Student: One target residue stands out to me, a loop valine with an arginine on either side. The protein is PqqD, a pyrroloquinoline quinone biosynthesis protein from Alphaproteobacteria.

The target sequence is: MIGATSQPRLARGVRLQADRVRGGFNLLAPEHVLRVNASSVAILDLCDGQRSLDQIVDQLATNYAIDRDRIERDARALLDDLVARRMVEA

The starting minibinder, 91 residues long, is: NNNYDETGEGAPDDPDDPPEREGRRELLLVYAQMLLEAAGIEEPSPEAVEALAERLAEAFEGLSLGEIMEHWERDLLAALEREERERRRRQ

A model of the two together, with the target as the first chain:
């Protein structure tokens, strides 16, 4: 379970792809290919292994006029799931 | 939170569509685009991606989705290794 001080990053072999045929984004991994939405991309773009979850949430709240608690819930839910899939390391 | 959909293990077929390999086709489009980008083609056209995906479909005829995923894994990891070598060379 990811915490406020966790420093998430995409695992080795995992990358984002802007889908040229169908639009939107795919998250590419050795064992899966997932379709992800714009909010997930915004979160994952900040997952550089250096920013804490708290810093990621603060940056997103600054970039988008959205409630910080909503952003934190969404980021935790996304990142916890991707950690379970071994697509994110934290 | 429903921010994504997993390709390769699809939802039940859409009742309005005939049986199709939509998961396979979707994977091959993603795969083709990854190969073009790995070859250095930035922002490949949709037409180029579709053409290569059709070539992959022909080359992989008769393979299961799992067998195609084995090829995918190898090629994805090879692309990552190439990118890492290029990054080190620039330093």
């Amino acid at each position: 379970m990811i915490g406020a001080t966790s420093q998430p990053r995409l695992a080795r072999g995992v990358r984002l792809q802007a889908d040229r045929v169908r639009g939107g984004f795919n998250l590419l991994a050795p064992e899966h290919v997932l379709r992800v939405n714009a909010s997930s991309v915004a979160i994952l773009d900040l997952c550089d292994g250096q920013r804490s979850l708290d810093q990621i949430v603060d940056q997103l709240a600054t970039n988008y006029a959205i409630d910080r608690d909503r952003i934190e819930r969404d980021a935790r839910a996304l990142l916890d799931d991707l950690v379970a899939r071994r697509m994110v390391e934290a | 939170n429903n921010n994504y959909d997993e390709t390769g293990e699809g939802a039940p077929d859409d009742p309005d569509d005939p049986p199709e390999r939509e998961g396979r086709r979707e994977l091959l489009l993603v795969y083709a685009q990854m190969l073009l980008e790995a070859a250095g083609i930035e922002e490949p056209s949709p037409e180029a991606v579709e053409a290569l995906a059709e070539r992959l479909a022909e080359a992989f005829e008769g393979l299961s989705l799992g067998e195609i995923m084995e090829h995918w894994e190898r090629d994805l990891l090879a692309a990552l290794e190439r990118e890492e070598r290029e990054r080190r060379r620039r330093q």

How does the binder meet that valine?

Tutor: That is target V21, and binder helices 1 and 2 gather around it. Helix 3 lies along target L28, A29 and P30, while the binder's N-terminal loop reaches target R35 and N37. All structures and binding outcomes here are computational estimates, and none has been measured.

Student: What happens with the binder changes P44W and L80Q?

Tutor: The mutant ranks far lower than the start, which remains the current lead. Loop residue P44 rests against target R20 and hydrogen-bonds to it through the backbone, while L80 in helix 3 touches target R12. With both replaced, the binder has no reliable placement. Losing proline's rigidity may disturb the loop, but either change could be responsible.

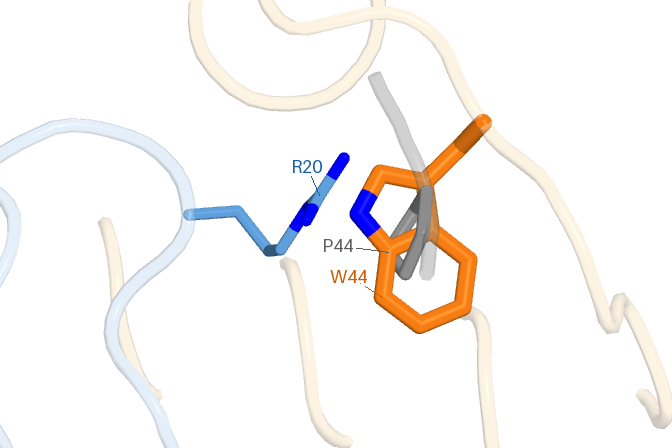
P44W is overlaid on the earlier pose near target R20, with the old side chain gray, the new one orange and target residues blue. Only one of the repeated predictions is pictured each time, with dashes for its possible hydrogen bonds; some don't hold up in repeat predictions, and the text doesn't count them.

Student: What about E20G?

Tutor: Predicted affinity increases, and this becomes the current lead. Neither glutamate nor glycine holds a steady target contact at this loop position, so the contacts don't explain the gain. Glycine removes a charge and permits more backbone conformations, which might help the loop settle.

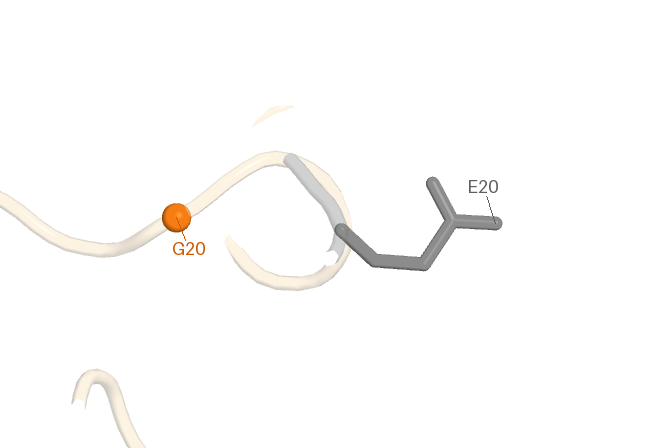
E20G is shown with the old binder laid onto the new pose and no target residue close enough to draw.

Student: How do L76K and E84K fare together?

Tutor: They score far below the current lead, with no dependable bound arrangement. In helix 3, L76 lies against target R15, L28, A29 and P30, whereas E84 only grazes target R12. A charged lysine probably suits that largely nonpolar patch poorly, although the two changes aren't separated.

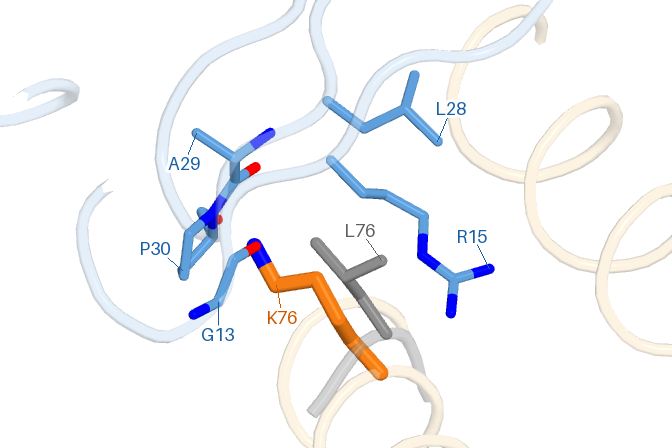
L76K is overlaid on the earlier pose among target G13, R15, L28, A29 and P30.

Student: And E73R?

Tutor: The modelled interface deteriorates sharply, so the lead is unchanged. E73, also in helix 3, sits against target P30. With arginine there, the binder cannot be placed with confidence, and that old contact doesn't tell us why.

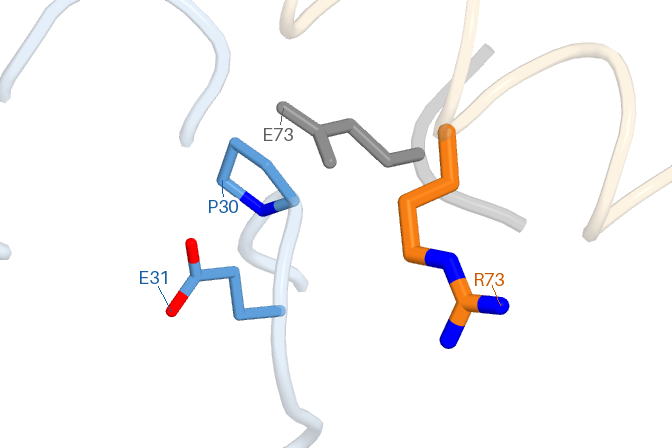
E73R appears beside target P30 and E31.

Student: What does E22L combined with E73R give?

Tutor: This mutant ranks higher, and both changes are carried forward. Binder E22 has no steady partner, but leucine in that loop position reaches target V33. R73 keeps the contact with target P30 and adds a salt bridge to target E31, while binder M34 and L76 lose touch with target L28. Since only E22L distinguishes this from the previous mutant, leucine makes the difference here, perhaps by anchoring the loop on a nonpolar surface. Whether arginine itself helps remains open.

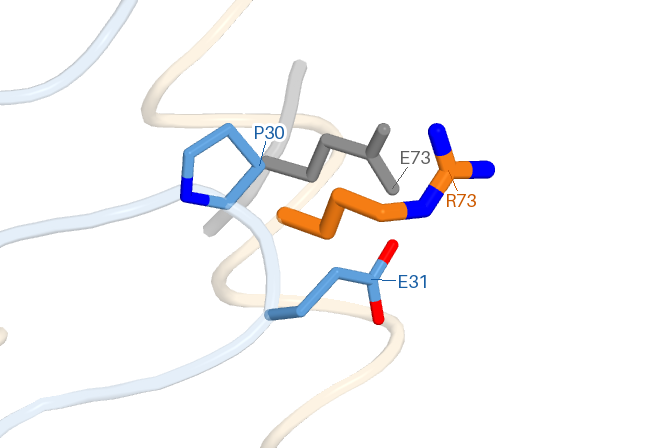
E73R is shown in the double mutant with target P30 and E31.

Student: What comes of P46E with W72Y?

Tutor: Predicted affinity is about the same, and the lead stays. In helix 2, E46 keeps proline's contact with target V21 but not with target R20. In helix 3, tyrosine does much of what tryptophan does, covering target L28 and V33 and hydrogen-bonding to the backbone of target A29. Contacts appear elsewhere, including a salt bridge from binder E6 to target R85, without a net gain.

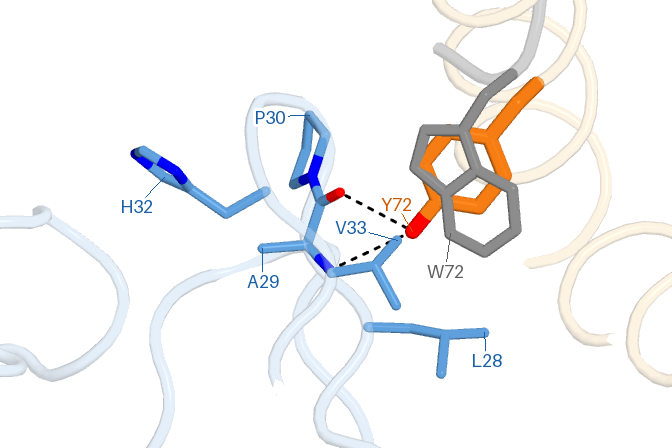
W72Y is drawn with target L28, A29, P30, H32 and V33.

Student: How does V30M compare?

Tutor: It is inferior by the score and is set aside. V30 in helix 1 fits against target N26 and V33, with a backbone hydrogen bond to target Q17. Methionine keeps all of these, so the contacts alone give no reason. Its longer, more flexible chain may fit the space less well.

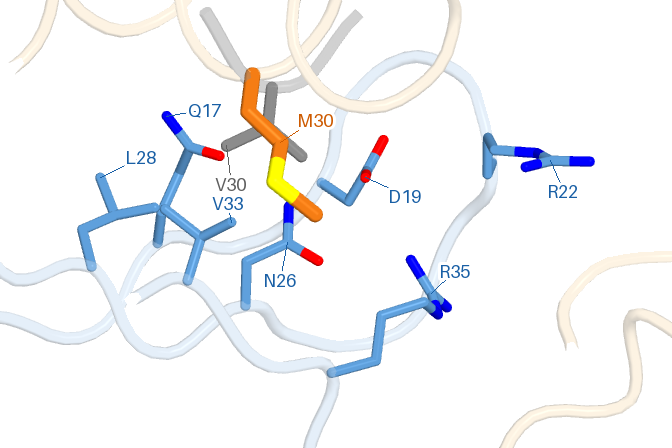
V30M sits among target Q17, D19, R22, N26, L28, V33 and R35.

Student: And V30S, at the same position?

Tutor: Predicted affinity decreases steeply, and no trustworthy complex emerges. Serine is small and polar, so it probably cannot replace valine's packing against target V33. Together with methionine, it suggests that this site prefers a compact nonpolar side chain. Valine stays.

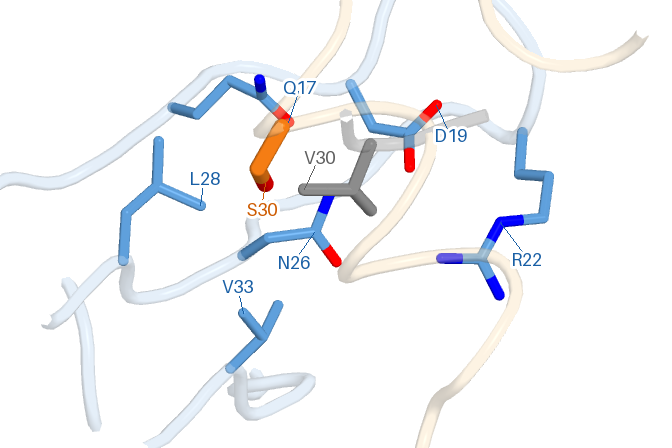
V30S is overlaid on the earlier pose with target Q17, D19, R22, N26, L28 and V33.

Student: What does W72F do?

Tutor: It ranks about level with the current lead, which keeps tryptophan. Phenylalanine still covers target L28 and V33 but has no side-chain donor for the hydrogen bond to target A29. The binder shifts, bringing its Y4 against target S39, Y64 and I66. The aromatic ring may matter more than the hydrogen bond, though those new contacts could be compensating.

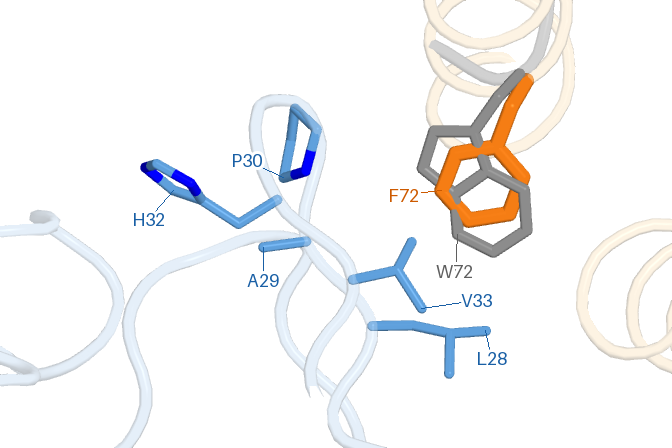
W72F is seen against target L28, A29, P30, H32 and V33.

Student: Suppose the changes are L29F and L76Y?

Tutor: The modelled interface improves, making this the current lead. F29 in helix 1 touches target V21, as leucine does. Y76 keeps the contacts with target A29 and P30, reaches target L28 and hydrogen-bonds to the backbone of target G13. A ring tipped with a hydroxyl seems well suited to a nonpolar patch edged by exposed backbone. Still, neither change is isolated, and the binder also shifts, again placing its Y4 against target S39, Y64 and I66.

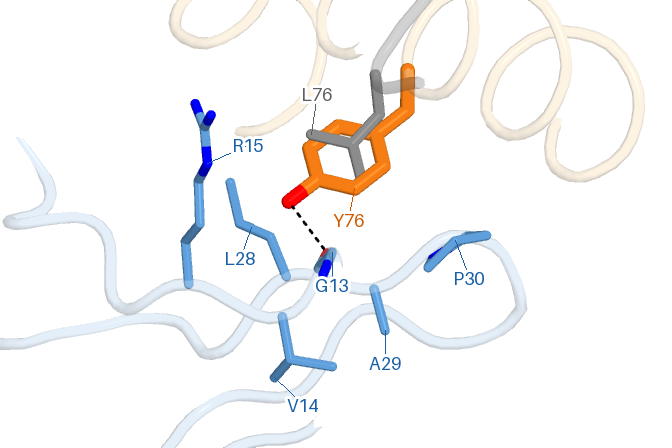
L76Y is shown with target G13, V14, R15, L28, A29 and P30.

Student: Where do L22Q and E50D land?

Tutor: The pair scores below the current lead and is not kept. Binder Q22 hydrogen-bonds to target R22 and N26 but gives up leucine's contact with target V33. In helix 2, the shorter D50 no longer reaches target V21. The binder moves, losing contacts that include the hydrogen bonds from its Y4 to target D74 and its V30 to target Q17. The new polar contacts apparently don't repay those losses.

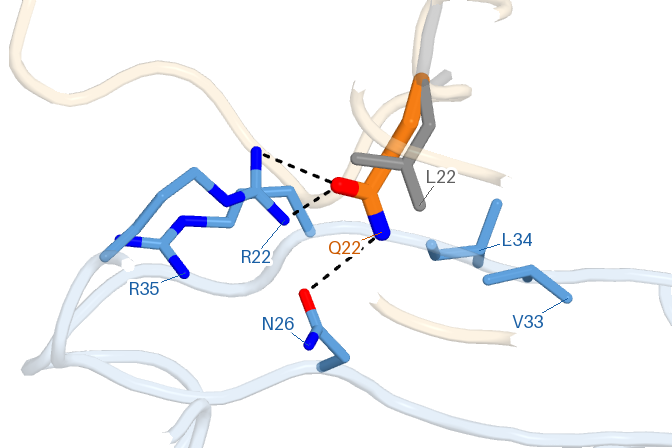
L22Q appears with target R22, N26, V33, L34 and R35.

Student: What is the effect of N3H?

Tutor: The ranking hardly moves, so asparagine stays. N3 in the N-terminal loop leans on target N37, whereas histidine only brushes target Y64 and I66. Meanwhile the backbone of binder D17 gains a hydrogen bond to target N37, which may offset the loss.

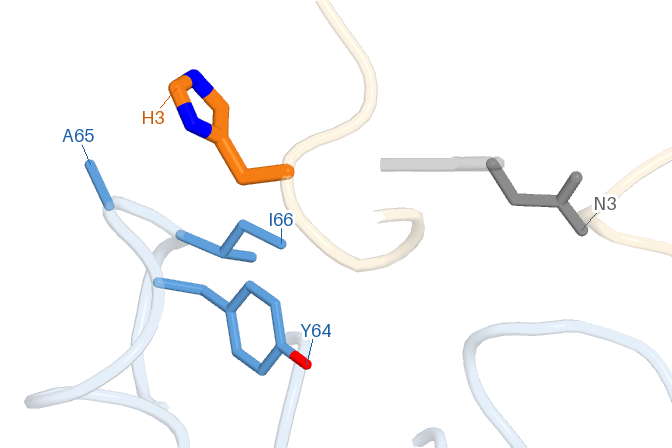
N3H is shown near target Y64, A65 and I66, with the old binder laid onto the new pose.

Student: How about R73P with Y76L?

Tutor: That mutant is far inferior by the score, and the lead holds. P73 still touches target P30 but cannot form the salt bridge to target E31. L76 merely skims target R15, without tyrosine's packing or hydrogen bond, and the shifted binder loses its Y4 contacts with target S39, Y64 and I66. Leucine serves at position 76 in earlier leads, so proline distorting helix 3 is a plausible contributor, though an unproven one.

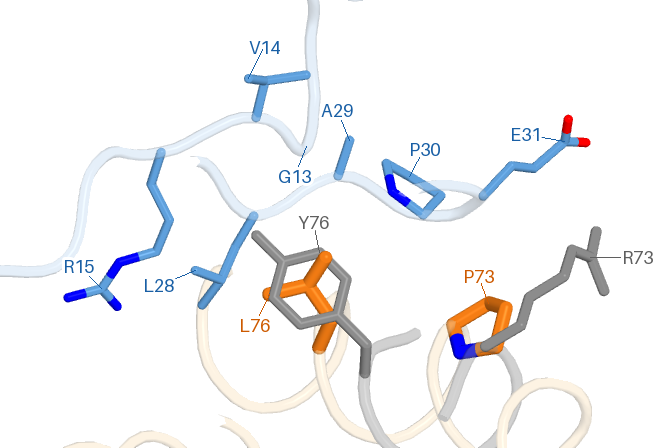
Y76L and R73P are drawn with target G13, R15 and L28 through E31.

Student: What follows from V49R and W72I?

Tutor: Predicted affinity decreases greatly, no convincing placement remains, and neither change is kept. V49 in helix 2 normally meets target V21, where arginine would bring bulk and charge. Isoleucine at binder position 72 lacks the ring that tryptophan, tyrosine and phenylalanine all lay over target L28 and V33. Either change could account for the result.

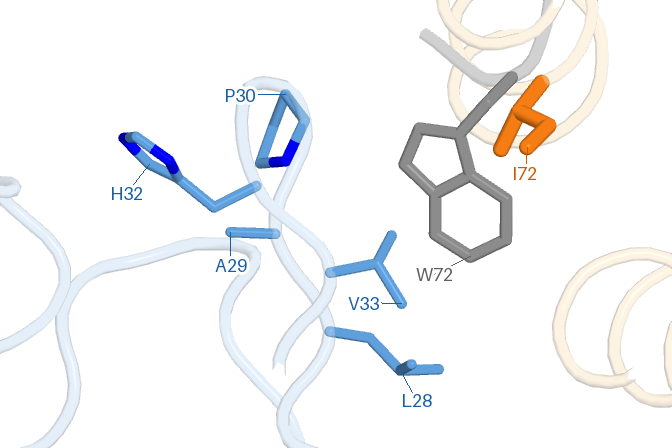
W72I is overlaid on the earlier pose beside target L28, A29, P30, H32 and V33.

Student: And A11V together with L27E?

Tutor: It ranks lower, leaving the lead as it is. Loop residue V11 gains a contact with target A38 that alanine lacks, but E27 in helix 1 loses leucine's hold on target V33. Binder L22, P46 and M69 also part from target V33, V21 and H32, respectively. A charge may unsettle the nonpolar cluster around target V33, though A11V could share the blame.

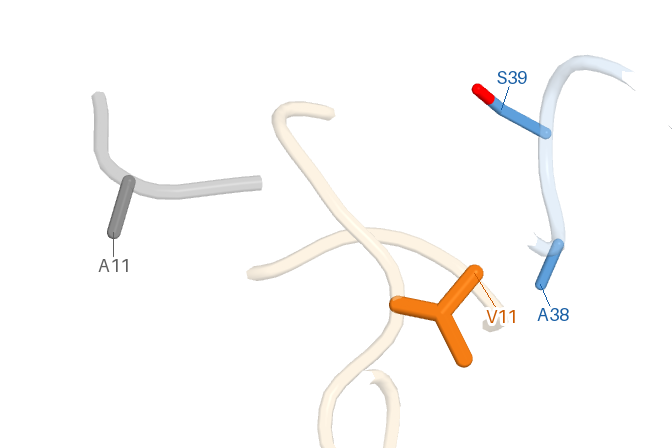
A11V is shown near target A38 and S39, with the old binder laid onto the new pose.

Student: How do E43D and E83M perform?

Tutor: They score roughly even with the current lead and are not adopted. Either acid at loop position 43 makes only glancing contact with target R20. In helix 3, M83 trades a salt bridge with target R15 for packing against the same arginine, and binder P46 loses contact with target V21. That salt bridge seems replaceable.

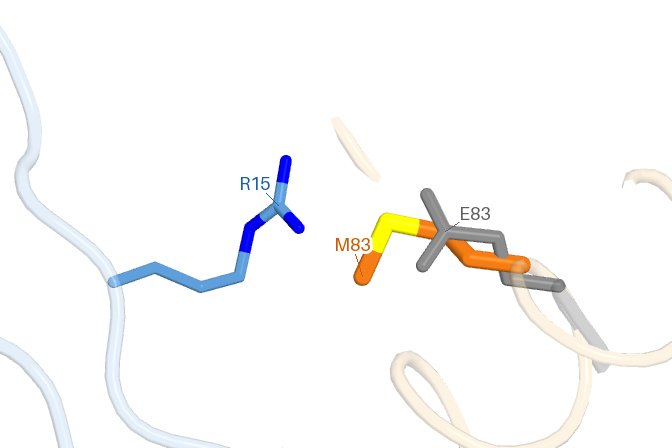
E83M is drawn next to target R15.

Student: Which design is best overall?

Tutor: The one carrying E20G, E22L, L29F, E73R and L76Y. It ranks far higher than the start, and its interface is predicted with confidence.

Its sequence is: NNNYDETGEGAPDDPDDPPGRLGRRELLFVYAQMLLEAAGIEEPSPEAVEALAERLAEAFEGLSLGEIMEHWRRDYLAALEREERERRRRQ

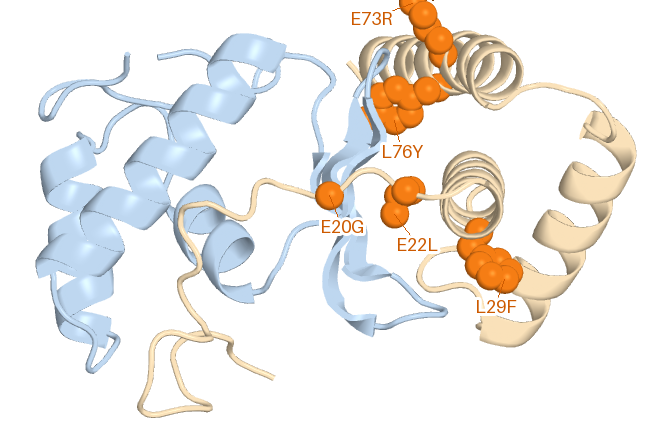
The whole final complex shows the target in pale blue, the binder in pale orange and side chains that differ from the start as orange spheres.

Student: So what does this target want from a binder?

Tutor: The predictions favor nonpolar cover for target V33, supplied by binder L22, L27 and a compact V30, and for target V21, supplied by binder F29, P46 and V49. Along target L28 to P30, they favor an aromatic ring at binder position 72 and a large uncharged residue at 76, where tyrosine also reaches the target backbone. Glycine suits binder position 20, and R73 pairs with target E31, though it is favored only alongside L22. Binder positions 3, 43 and 83 look more tolerant.

The predictions argue against serine or methionine at binder position 30. Less certainly, because the evidence comes from paired changes, they disfavor charges at 27, 49 and 76, glutamine at 22, tryptophan at 44, loss of the ring at 72 and proline at 73.